Designing a minibinder against bacterial serine acetyltransferase

The most distinctive residue of this site is an aspartate, set in a strand beside a patch of isoleucines, so a binder meets charge and hydrophobic surface side by side. The target is bacterial serine acetyltransferase, and the binder is a helical protein of 88 residues.

Target sequence: MKKSIKSSFIYSFFKLSNYFATNNNKILRIFGIPIRILYKLIIEFIMSVEIPDKLKVGKNFNIYHGIGIVINANCIIGDNVSIRQNTTLGSKYDGGPCPKIGNNVDIGCNTVIIGDISIGDNVIIGAGSVVTKSFPDNCIIAGNPTRIIKELN

Starting binder: MKKYFKYKYKVIEYADKGDLENAKRVMREGLKKAKTADEKFFLMVLFFNILDPYLSKEELKELFEETKKLVPGVPDEDLAYMYYQYIQ

The predicted pose of the binder on its target:
């Protein structure tokens, strides 16, 4: 699958910085500090894509547009997840638990996913949704408050 | 579901280039290939997630009305949720 130049840049830089940020080898973590600083300046500060490089995310993390994304580092994200601009993944309060996102999840733009909740595998989240409860595998969810629109069998 | 991912990525590619006419053309092709109402609705939401950032509310409304013609069998309540989610 081909990604745009912007999406590829964000993802590749994230992967590089994430490698150093989450490495068990202390020497590599120290060696990576300059790269992590550049990541924060370019991706988070300049591009306003607040995806912390410590984030636990699976393979093929697709970031589209990126601007206004805010993800708490304590979120856990599975494989083949797509995320779009102006979307928040976080806790309901400082230091609180964060969402766990399954595999093959497509998240529409302008979406808020918060709290100690789990989103299953193979889920589409409609744009503009406010997700504050857990949802099972294989469904389309949308709304504020979010509800299951269609179960996929 | 995986058989429709090629349409997803083609629509994204065209939209990234600013070629919204070809993005919409590929979207229509994908919807016509879908066999069941559930598959049609799945793809409809997916494509609207992709195109929403590139279109005005009026353009989204026009696309919604056009797309309704391509998804026979999708229940009115599902279409109403789509309208509320993207147009309202």
């Amino acid at each position: 699958m081909k990604k745009s130049i912007k999406s590829s840049f964000i993802y590749s830089f994230f992967k590089l910085s994430n490698y150093f940020a989450t490495n068990n080898n202390k020497i590599l973590r120290i060696f990576g500090i300059p790269i992590r600083i550049l990541y924060k300046l370019i991706i988070e500060f300049i591009m306003s894509v607040e995806i912390p490089d410590k984030l636990k995310v699976g393979k093929n993390f697709n970031i589209y547009h990126g601007i206004g994304i805010v993800i708490n580092a304590n979120c856990i994200i599975g494989d083949n997840v797509s995320i779009r601009q102006n979307t928040t993944l976080g806790s309901k309060y400082d230091g609180g638990p964060c969402p766990k996102i399954g595999n093959n999840v497509d998240i529409g733009c302008n979406t808020v996913i918060i709290g100690d909740i789990s989103i299953g595998d193979n889920v589409i989240i409609g744009a503009g949704s406010v997700v504050t409860k857990s949802f099972p595998d294989n469904c389309i969810i949308a709304g504020n408050p979010t509800r299951i629109i269609k179960e996929l069998n | 579901m995986k058989k429709y991912f090629k349409y997803k990525y083609k629509v994204i590619e065209y939209a990234d280039k600013g070629d919204l006419e070809n993005a919409k053309r590929v979207m229509r092709e994908g919807l016509k290939k879908a066999k069941t109402a559930d598959e049609k609705f799945f793809l409809m939401v997916l494509f609207f997630n992709i195109l929403d950032p590139y279109l005005s509310k009026e353009e989204l409304k026009e696309l919604f009305e056009e797309t309704k013609k391509l998804v026979p069998g999708v229940p009115d309540e599902d279409l109403a949720y789509m309208y509320y989610q993207y147009i309202q």

All structures and outcomes here are computed predictions, not measurements. Every swap is in the binder, and each mutant is built from and compared with the baseline, meaning the best design so far.

1. K8L replaces a helix 1 lysine that hydrogen-bonds to target S82 and forms a salt bridge with that aspartate, D106. The change is predicted to hurt binding, so the starting design stays as baseline. No reliable pose emerges, but the likely cost is that leucine can make neither polar interaction.

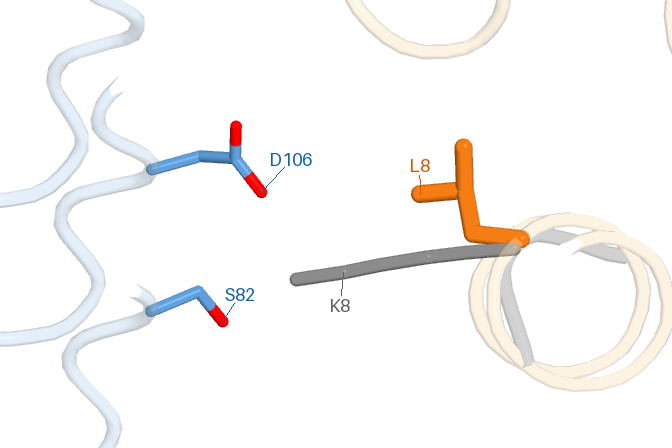
K8L laid onto the earlier pose, with the old side chain gray, the new one orange and target S82 and D106 blue. Dashes in these pictures mark polar contacts in a single prediction; a bond that most other predictions lack is treated as absent in the text.

2. L46V+N49D+P75G+D78H spans helix 3, a loop and helix 5. Binder L46 rests on target D106, while N49 hydrogen-bonds to D106 and the backbone of I125 and A127. Binder P75 grazes target K150, and D78 pairs with it. If these swaps were made, binding would probably be badly compromised. The binder has no dependable placement. An acid beside D106 and a lost salt bridge are both plausible causes.

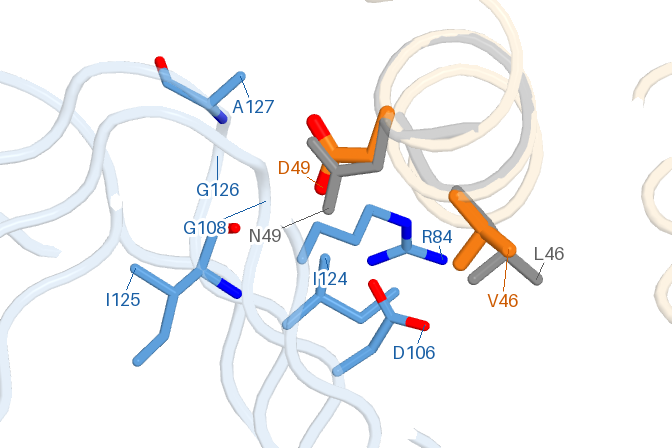
N49D and L46V laid onto the earlier pose, near target D106, G108 and A127.

3. I12L+Q85F changes a helix 1 contact with target Y64 and a helix 5 hydrogen bond to the backbone of target A127. The predicted outcome is a loss of binding, with an uncertain pose. Phenylalanine's side chain cannot make that hydrogen bond, though the leucine may share the blame.

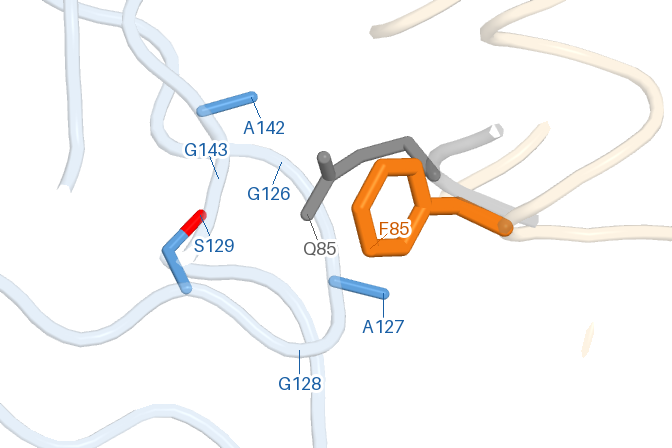
Q85F with target G126, A127, A142 and G143.

4. V45L lengthens a helix 3 side chain that sits against target I124 and I140. Under this swap, modelled binding is worse, and the complex is poorly defined. Both residues are hydrophobic, which suggests that the compact, branched shape of valine matters here.

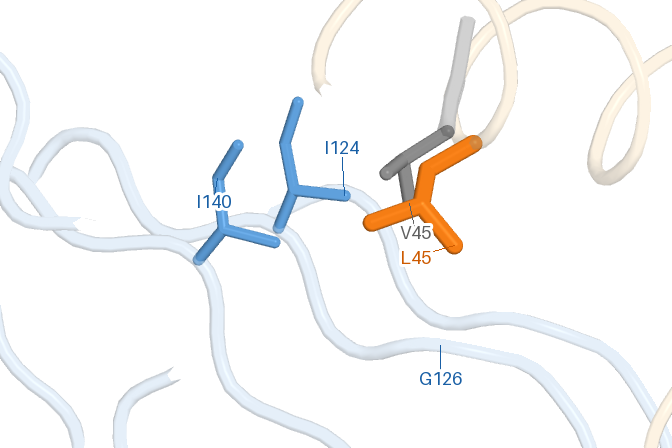
V45L beside target I124, G126 and I140.

5. F41M+L46V+N49T+Y81M alters two neighbours of target D106 and two rings: binder F41 lies on target I140, I149 and K150, and binder Y81 on I149. The combination is expected to hurt binding. Without a trustworthy pose, the loss of flat aromatic surfaces cannot be separated from the changes near D106.

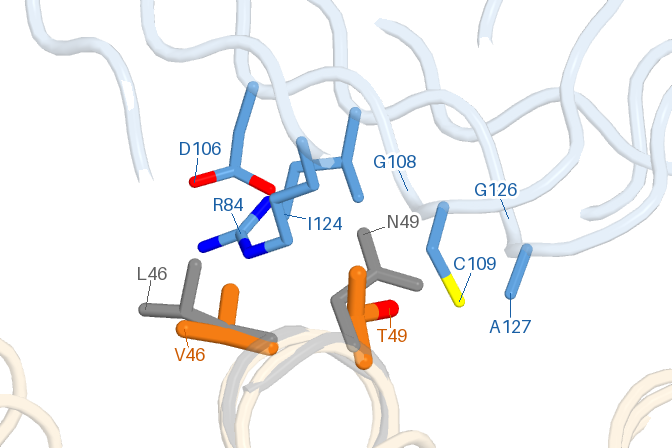
N49T and L46V superimposed on the earlier pose, with target R84, D106 and I124.

6. F41M+F42I+L46P+D52S lies entirely in helix 3. The phenylalanines cover the target's isoleucine patch, while binder L46 and D52 touch target D106 and C109, respectively. With these swaps, binding would probably be compromised. No clear pose results. Proline tends to break helices and is a natural suspect, but two rings also go.

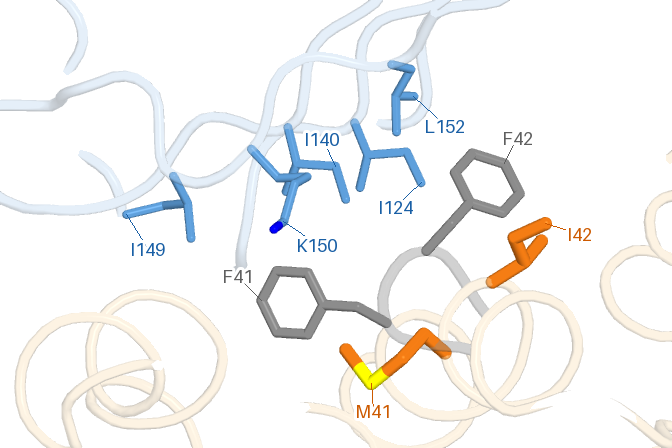
F41M and F42I laid onto the earlier pose, with target I124, I140, I149 and L152.

7. D78R reverses the charge of the helix 5 aspartate paired with target K150. The computed outcome is a loss of binding. The arginine's contacts are uncertain, but it probably turns attraction to the lysine into repulsion.

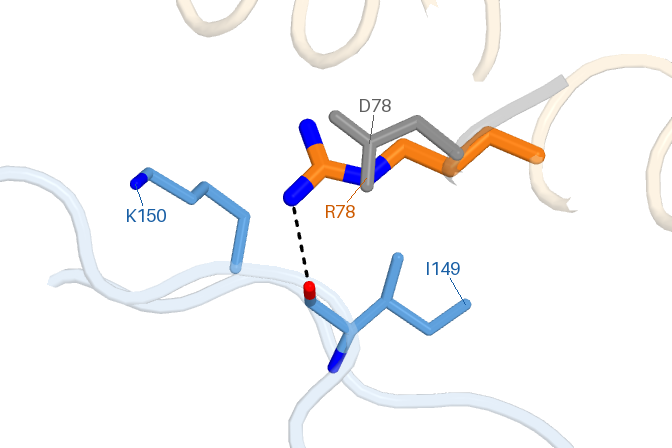
D78R near target I149 and K150.

8. Y9F+Y86E replaces two tyrosines: binder Y9 leans on target M1, and Y86 touches target A127 and hydrogen-bonds to its backbone. Under this pair, predicted binding is essentially unaffected, and the baseline stays. Binder F9 only brushes target Y64, and E86 meets target G126. New hydrogen bonds from binder D16 and Y81 to the backbone of target S4 and A142 may offset what is lost.

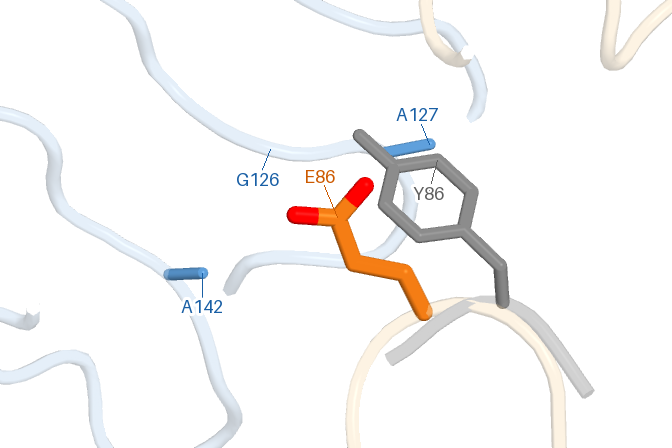
Y86E with target G126, A127 and A142.

9. D38E+P53E changes both ends of helix 3, where D38 forms a salt bridge with target K150 and P53 rests against target Q85 and C109. The change hurts predicted binding and leaves the pose unresolved. A longer acid might fit K150 less well, or glutamate might suit the proline's niche poorly.

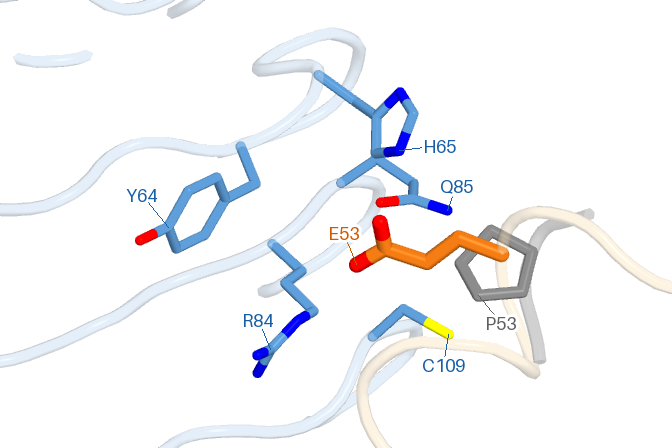
P53E placed on the earlier pose, near target R84, Q85 and C109.

10. M1I+D16E+F42L+N49V alters contacts with, in order, target L152, S4, the isoleucine patch and D106. If these swaps were made, binding would probably be severely weakened. There is no credible pose to inspect. Valine cannot replace asparagine's hydrogen bonds and leucine covers less than phenylalanine, so either could contribute.

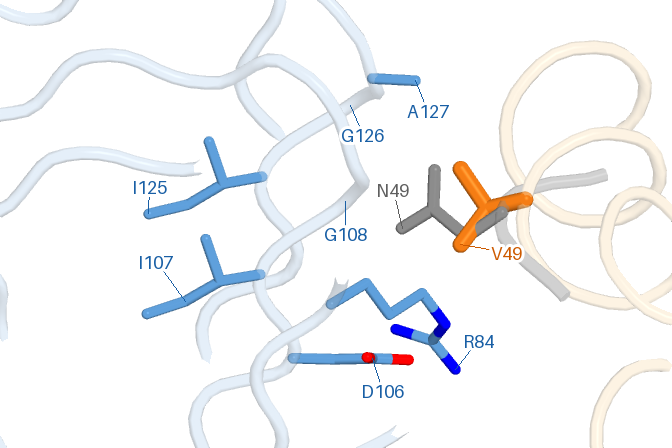
N49V among target D106, G108, I125 and A127.

11. N49H changes only the helix 3 asparagine that hydrogen-bonds to target D106 and the nearby backbone. The outcome is a large predicted gain in binding, and this mutant becomes the baseline. H49 lies against target R84 and D106, and its backbone hydrogen-bonds to R84. The pose shifts: binder F5 reaches target N122, and Y9 reaches target N80 and N104, while the contacts of binder Y9, I12 and L46 with target M1, Y64 and D106 disappear. The polar ring probably suits this charged pair, though some of the benefit may come from reseating helix 1.

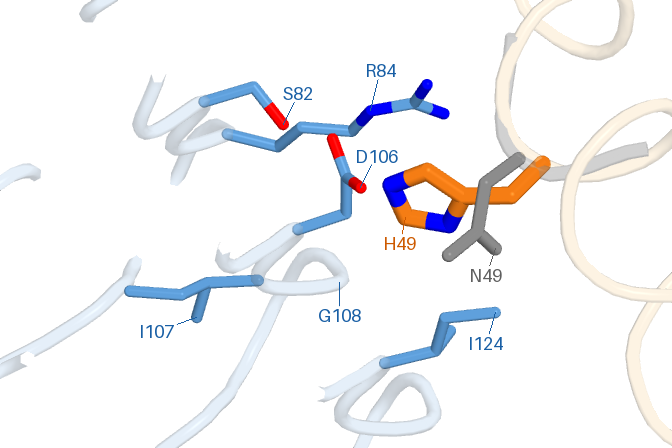
N49H, with the old binder laid onto the new pose, near target R84 and D106.

12. F5W+F41S enlarges a helix 1 ring touching target N104 and N122 and removes the ring over target I140, I149 and K150. Under these swaps, modelled binding is worse. Binder W5 retains only N104, and S41 only K150. Uncovering the isoleucines is a likely cause, although the tryptophan is not tested alone.

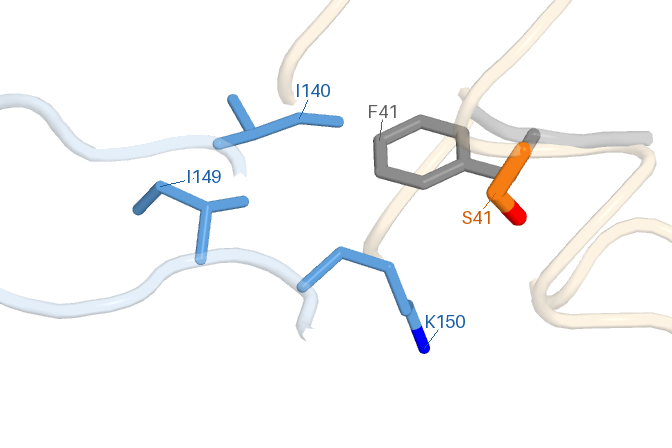
F41S with target I140, I149 and K150.

13. F42I+Y81V trades rings for branched side chains. Binder F42 spans target I124, N138, C139, I140 and L152, while Y81 covers target A142 and I149. The change is predicted to hurt binding greatly, and no convincing pose remains. The smaller residues presumably cannot cover so broad a surface.

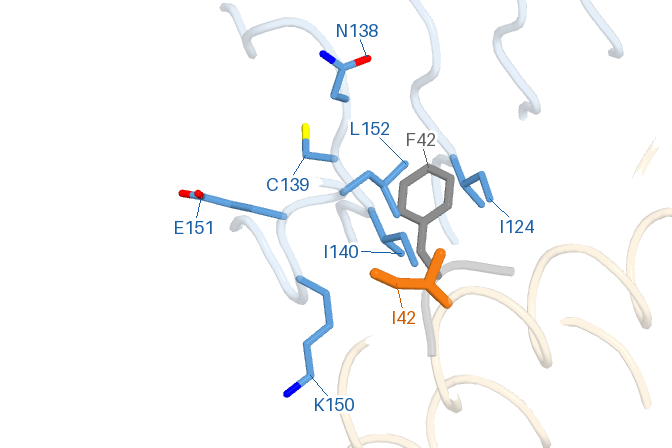
F42I facing target I124, N138, I140 and L152.

14. K8G+D16N+V45T+H49Y alters, in order, the salt bridge to target D106, a contact with target K3, packing on I124 and I140, and the ring against R84. If it were adopted, binding would probably be much poorer. The placement is unreliable, and with charge, hydrophobic packing and ring size all changed, no single cause stands out.

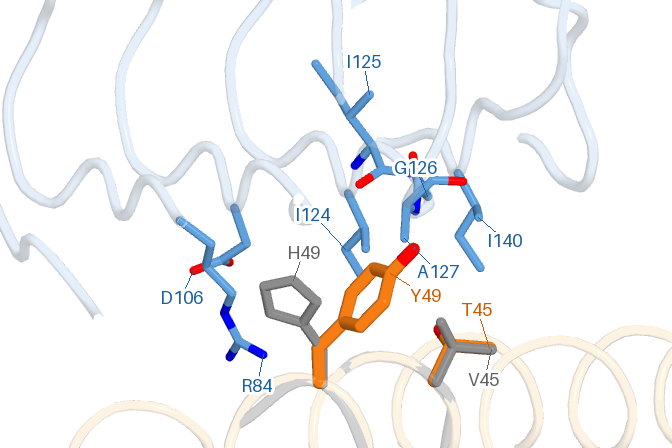
H49Y and V45T overlaid on the earlier pose, with target R84, D106, I124 and I140.

15. F5M+D16E+F42Y+M82A changes binder F5 at target N104 and N122, D16 at target K3, F42 on the isoleucine patch, and M82, which has no lasting target contact. The expected outcome is a gain in binding, and all four swaps enter the baseline. Binder Y42 still covers target I124, I140 and L152 and adds a hydrogen bond to the backbone of N122. Binder E16 adds a salt bridge with target K3, M5 keeps the N104 contact, and A82 stays clear. The new polar links plausibly explain the gain, but neither is isolated.

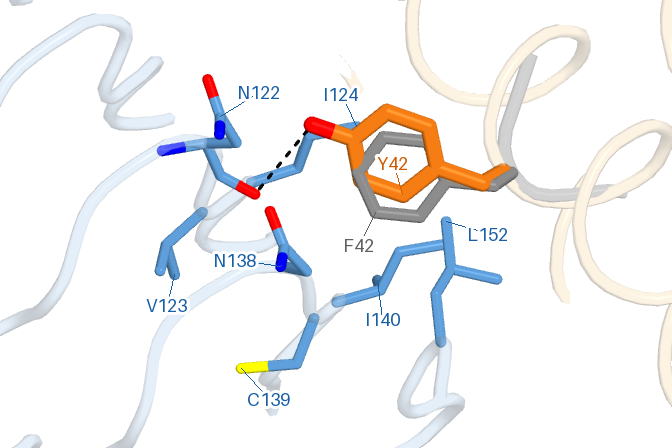
F42Y with target N122, I124, I140 and L152.

16. K17N+Y84K replaces a helix 1 lysine that skims target K2 and a helix 5 tyrosine with no persistent target partner. Under this pair, computed binding is better, and both swaps carry forward. Binder N17 still only skims K2, and K84 finds no regular partner, so the contacts do not explain the gain.

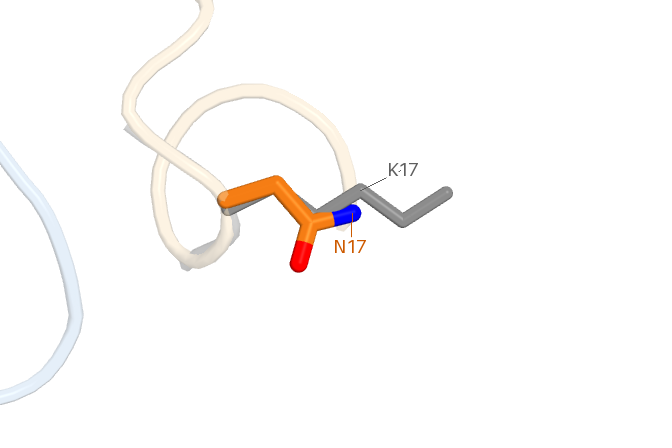
K17N, with no target residue near enough to draw.

17. M1S+D38N+E39A+Y42W centres on the target's C-terminal end. Binder M1 touches target N122, N138 and L152, D38 pairs with target K150, E39 meets L152, and Y42 bonds to the N122 backbone. The change is expected to hurt binding sharply. Binder W42 keeps the packing but lacks the hydrogen bond, N38 loses the salt bridge, and S1 and A39 hardly reach the target. These losses probably add up.

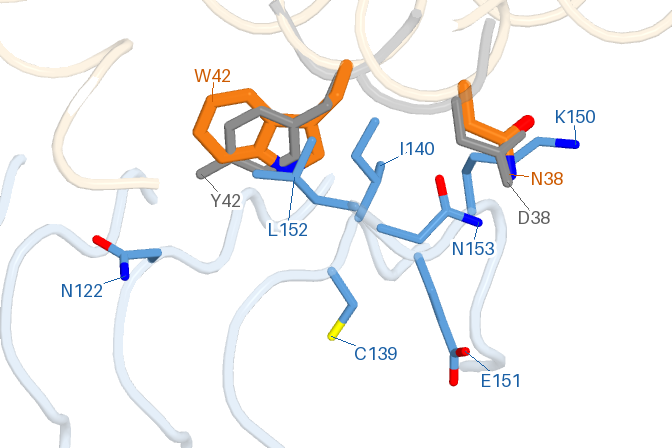
Y42W and D38N with target N122, I140, K150 and L152.

18. A15V+F41L+Y81R+Q85S changes an alanine grazing target M1 and K2, two rings on target I140 and I149, and the glutamine bonded to the backbone of target A127. If these swaps were made, binding would probably be heavily compromised, so the baseline stands. No firm pose emerges. Thinner aromatic cover, a charge on hydrophobic surface and serine's short reach could all contribute.

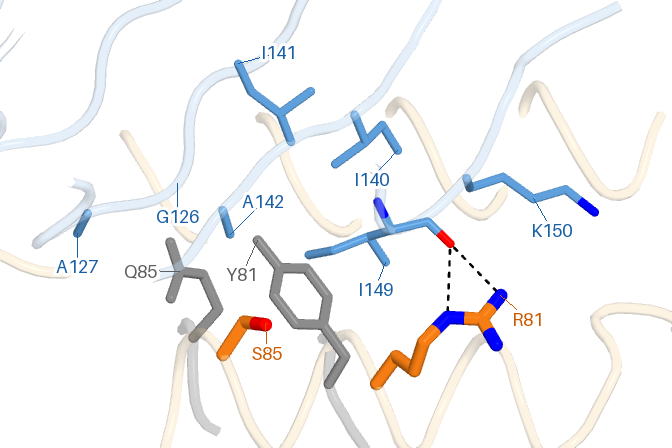
Y81R and Q85S with target A127, I140, A142 and I149.

The best design overall is mutant 16, carrying F5M+D16E+K17N+F42Y+N49H+M82A+Y84K. It has a confidently modelled interface and is predicted to bind far better than the start.

Final binder: MKKYMKYKYKVIEYAENGDLENAKRVMREGLKKAKTADEKFYLMVLFFHILDPYLSKEELKELFEETKKLVPGVPDEDLAYAYKQYIQ

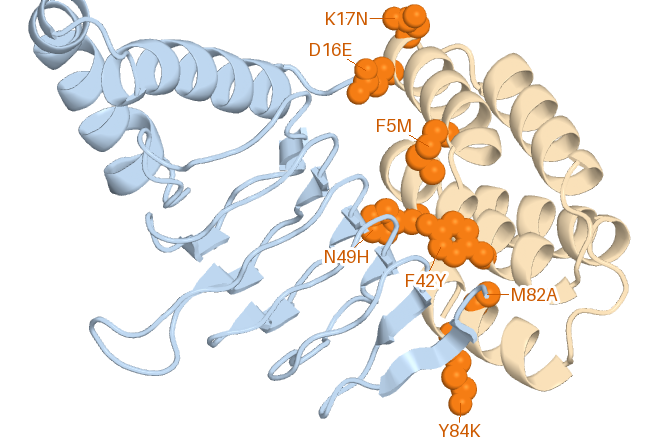
The whole final complex, with the target pale blue, the binder pale orange and side chains that differ from the start as orange spheres.

The predictions favor histidine at binder position 49, against target R84 and D106, the only gain traced to a single swap. They also favor broad cover of target I124, I140, I149 and L152, supplied by binder rings at 41, 42 and 81 and a compact valine at 45. Tyrosine appears to suit position 42 because it combines packing with a hydrogen bond to the target backbone.

Around that core, the favored design matches charges: binder K8 with target D106, D38 and D78 with target K150, E16 with target K3, and D52 with target R84. Binder Y9 hydrogen-bonds to target N80 and N104, and binder Q85 to the backbone of target A127.

The clearest things to avoid, each predicted to weaken binding on its own, are leucine at binder position 8 or 45 and arginine at 78. Mutants that strip the rings from 41, 42 or 81, put proline within helix 3, or place aspartate, threonine, valine or tyrosine at 49 also fare worse in the predictions, though always alongside other swaps.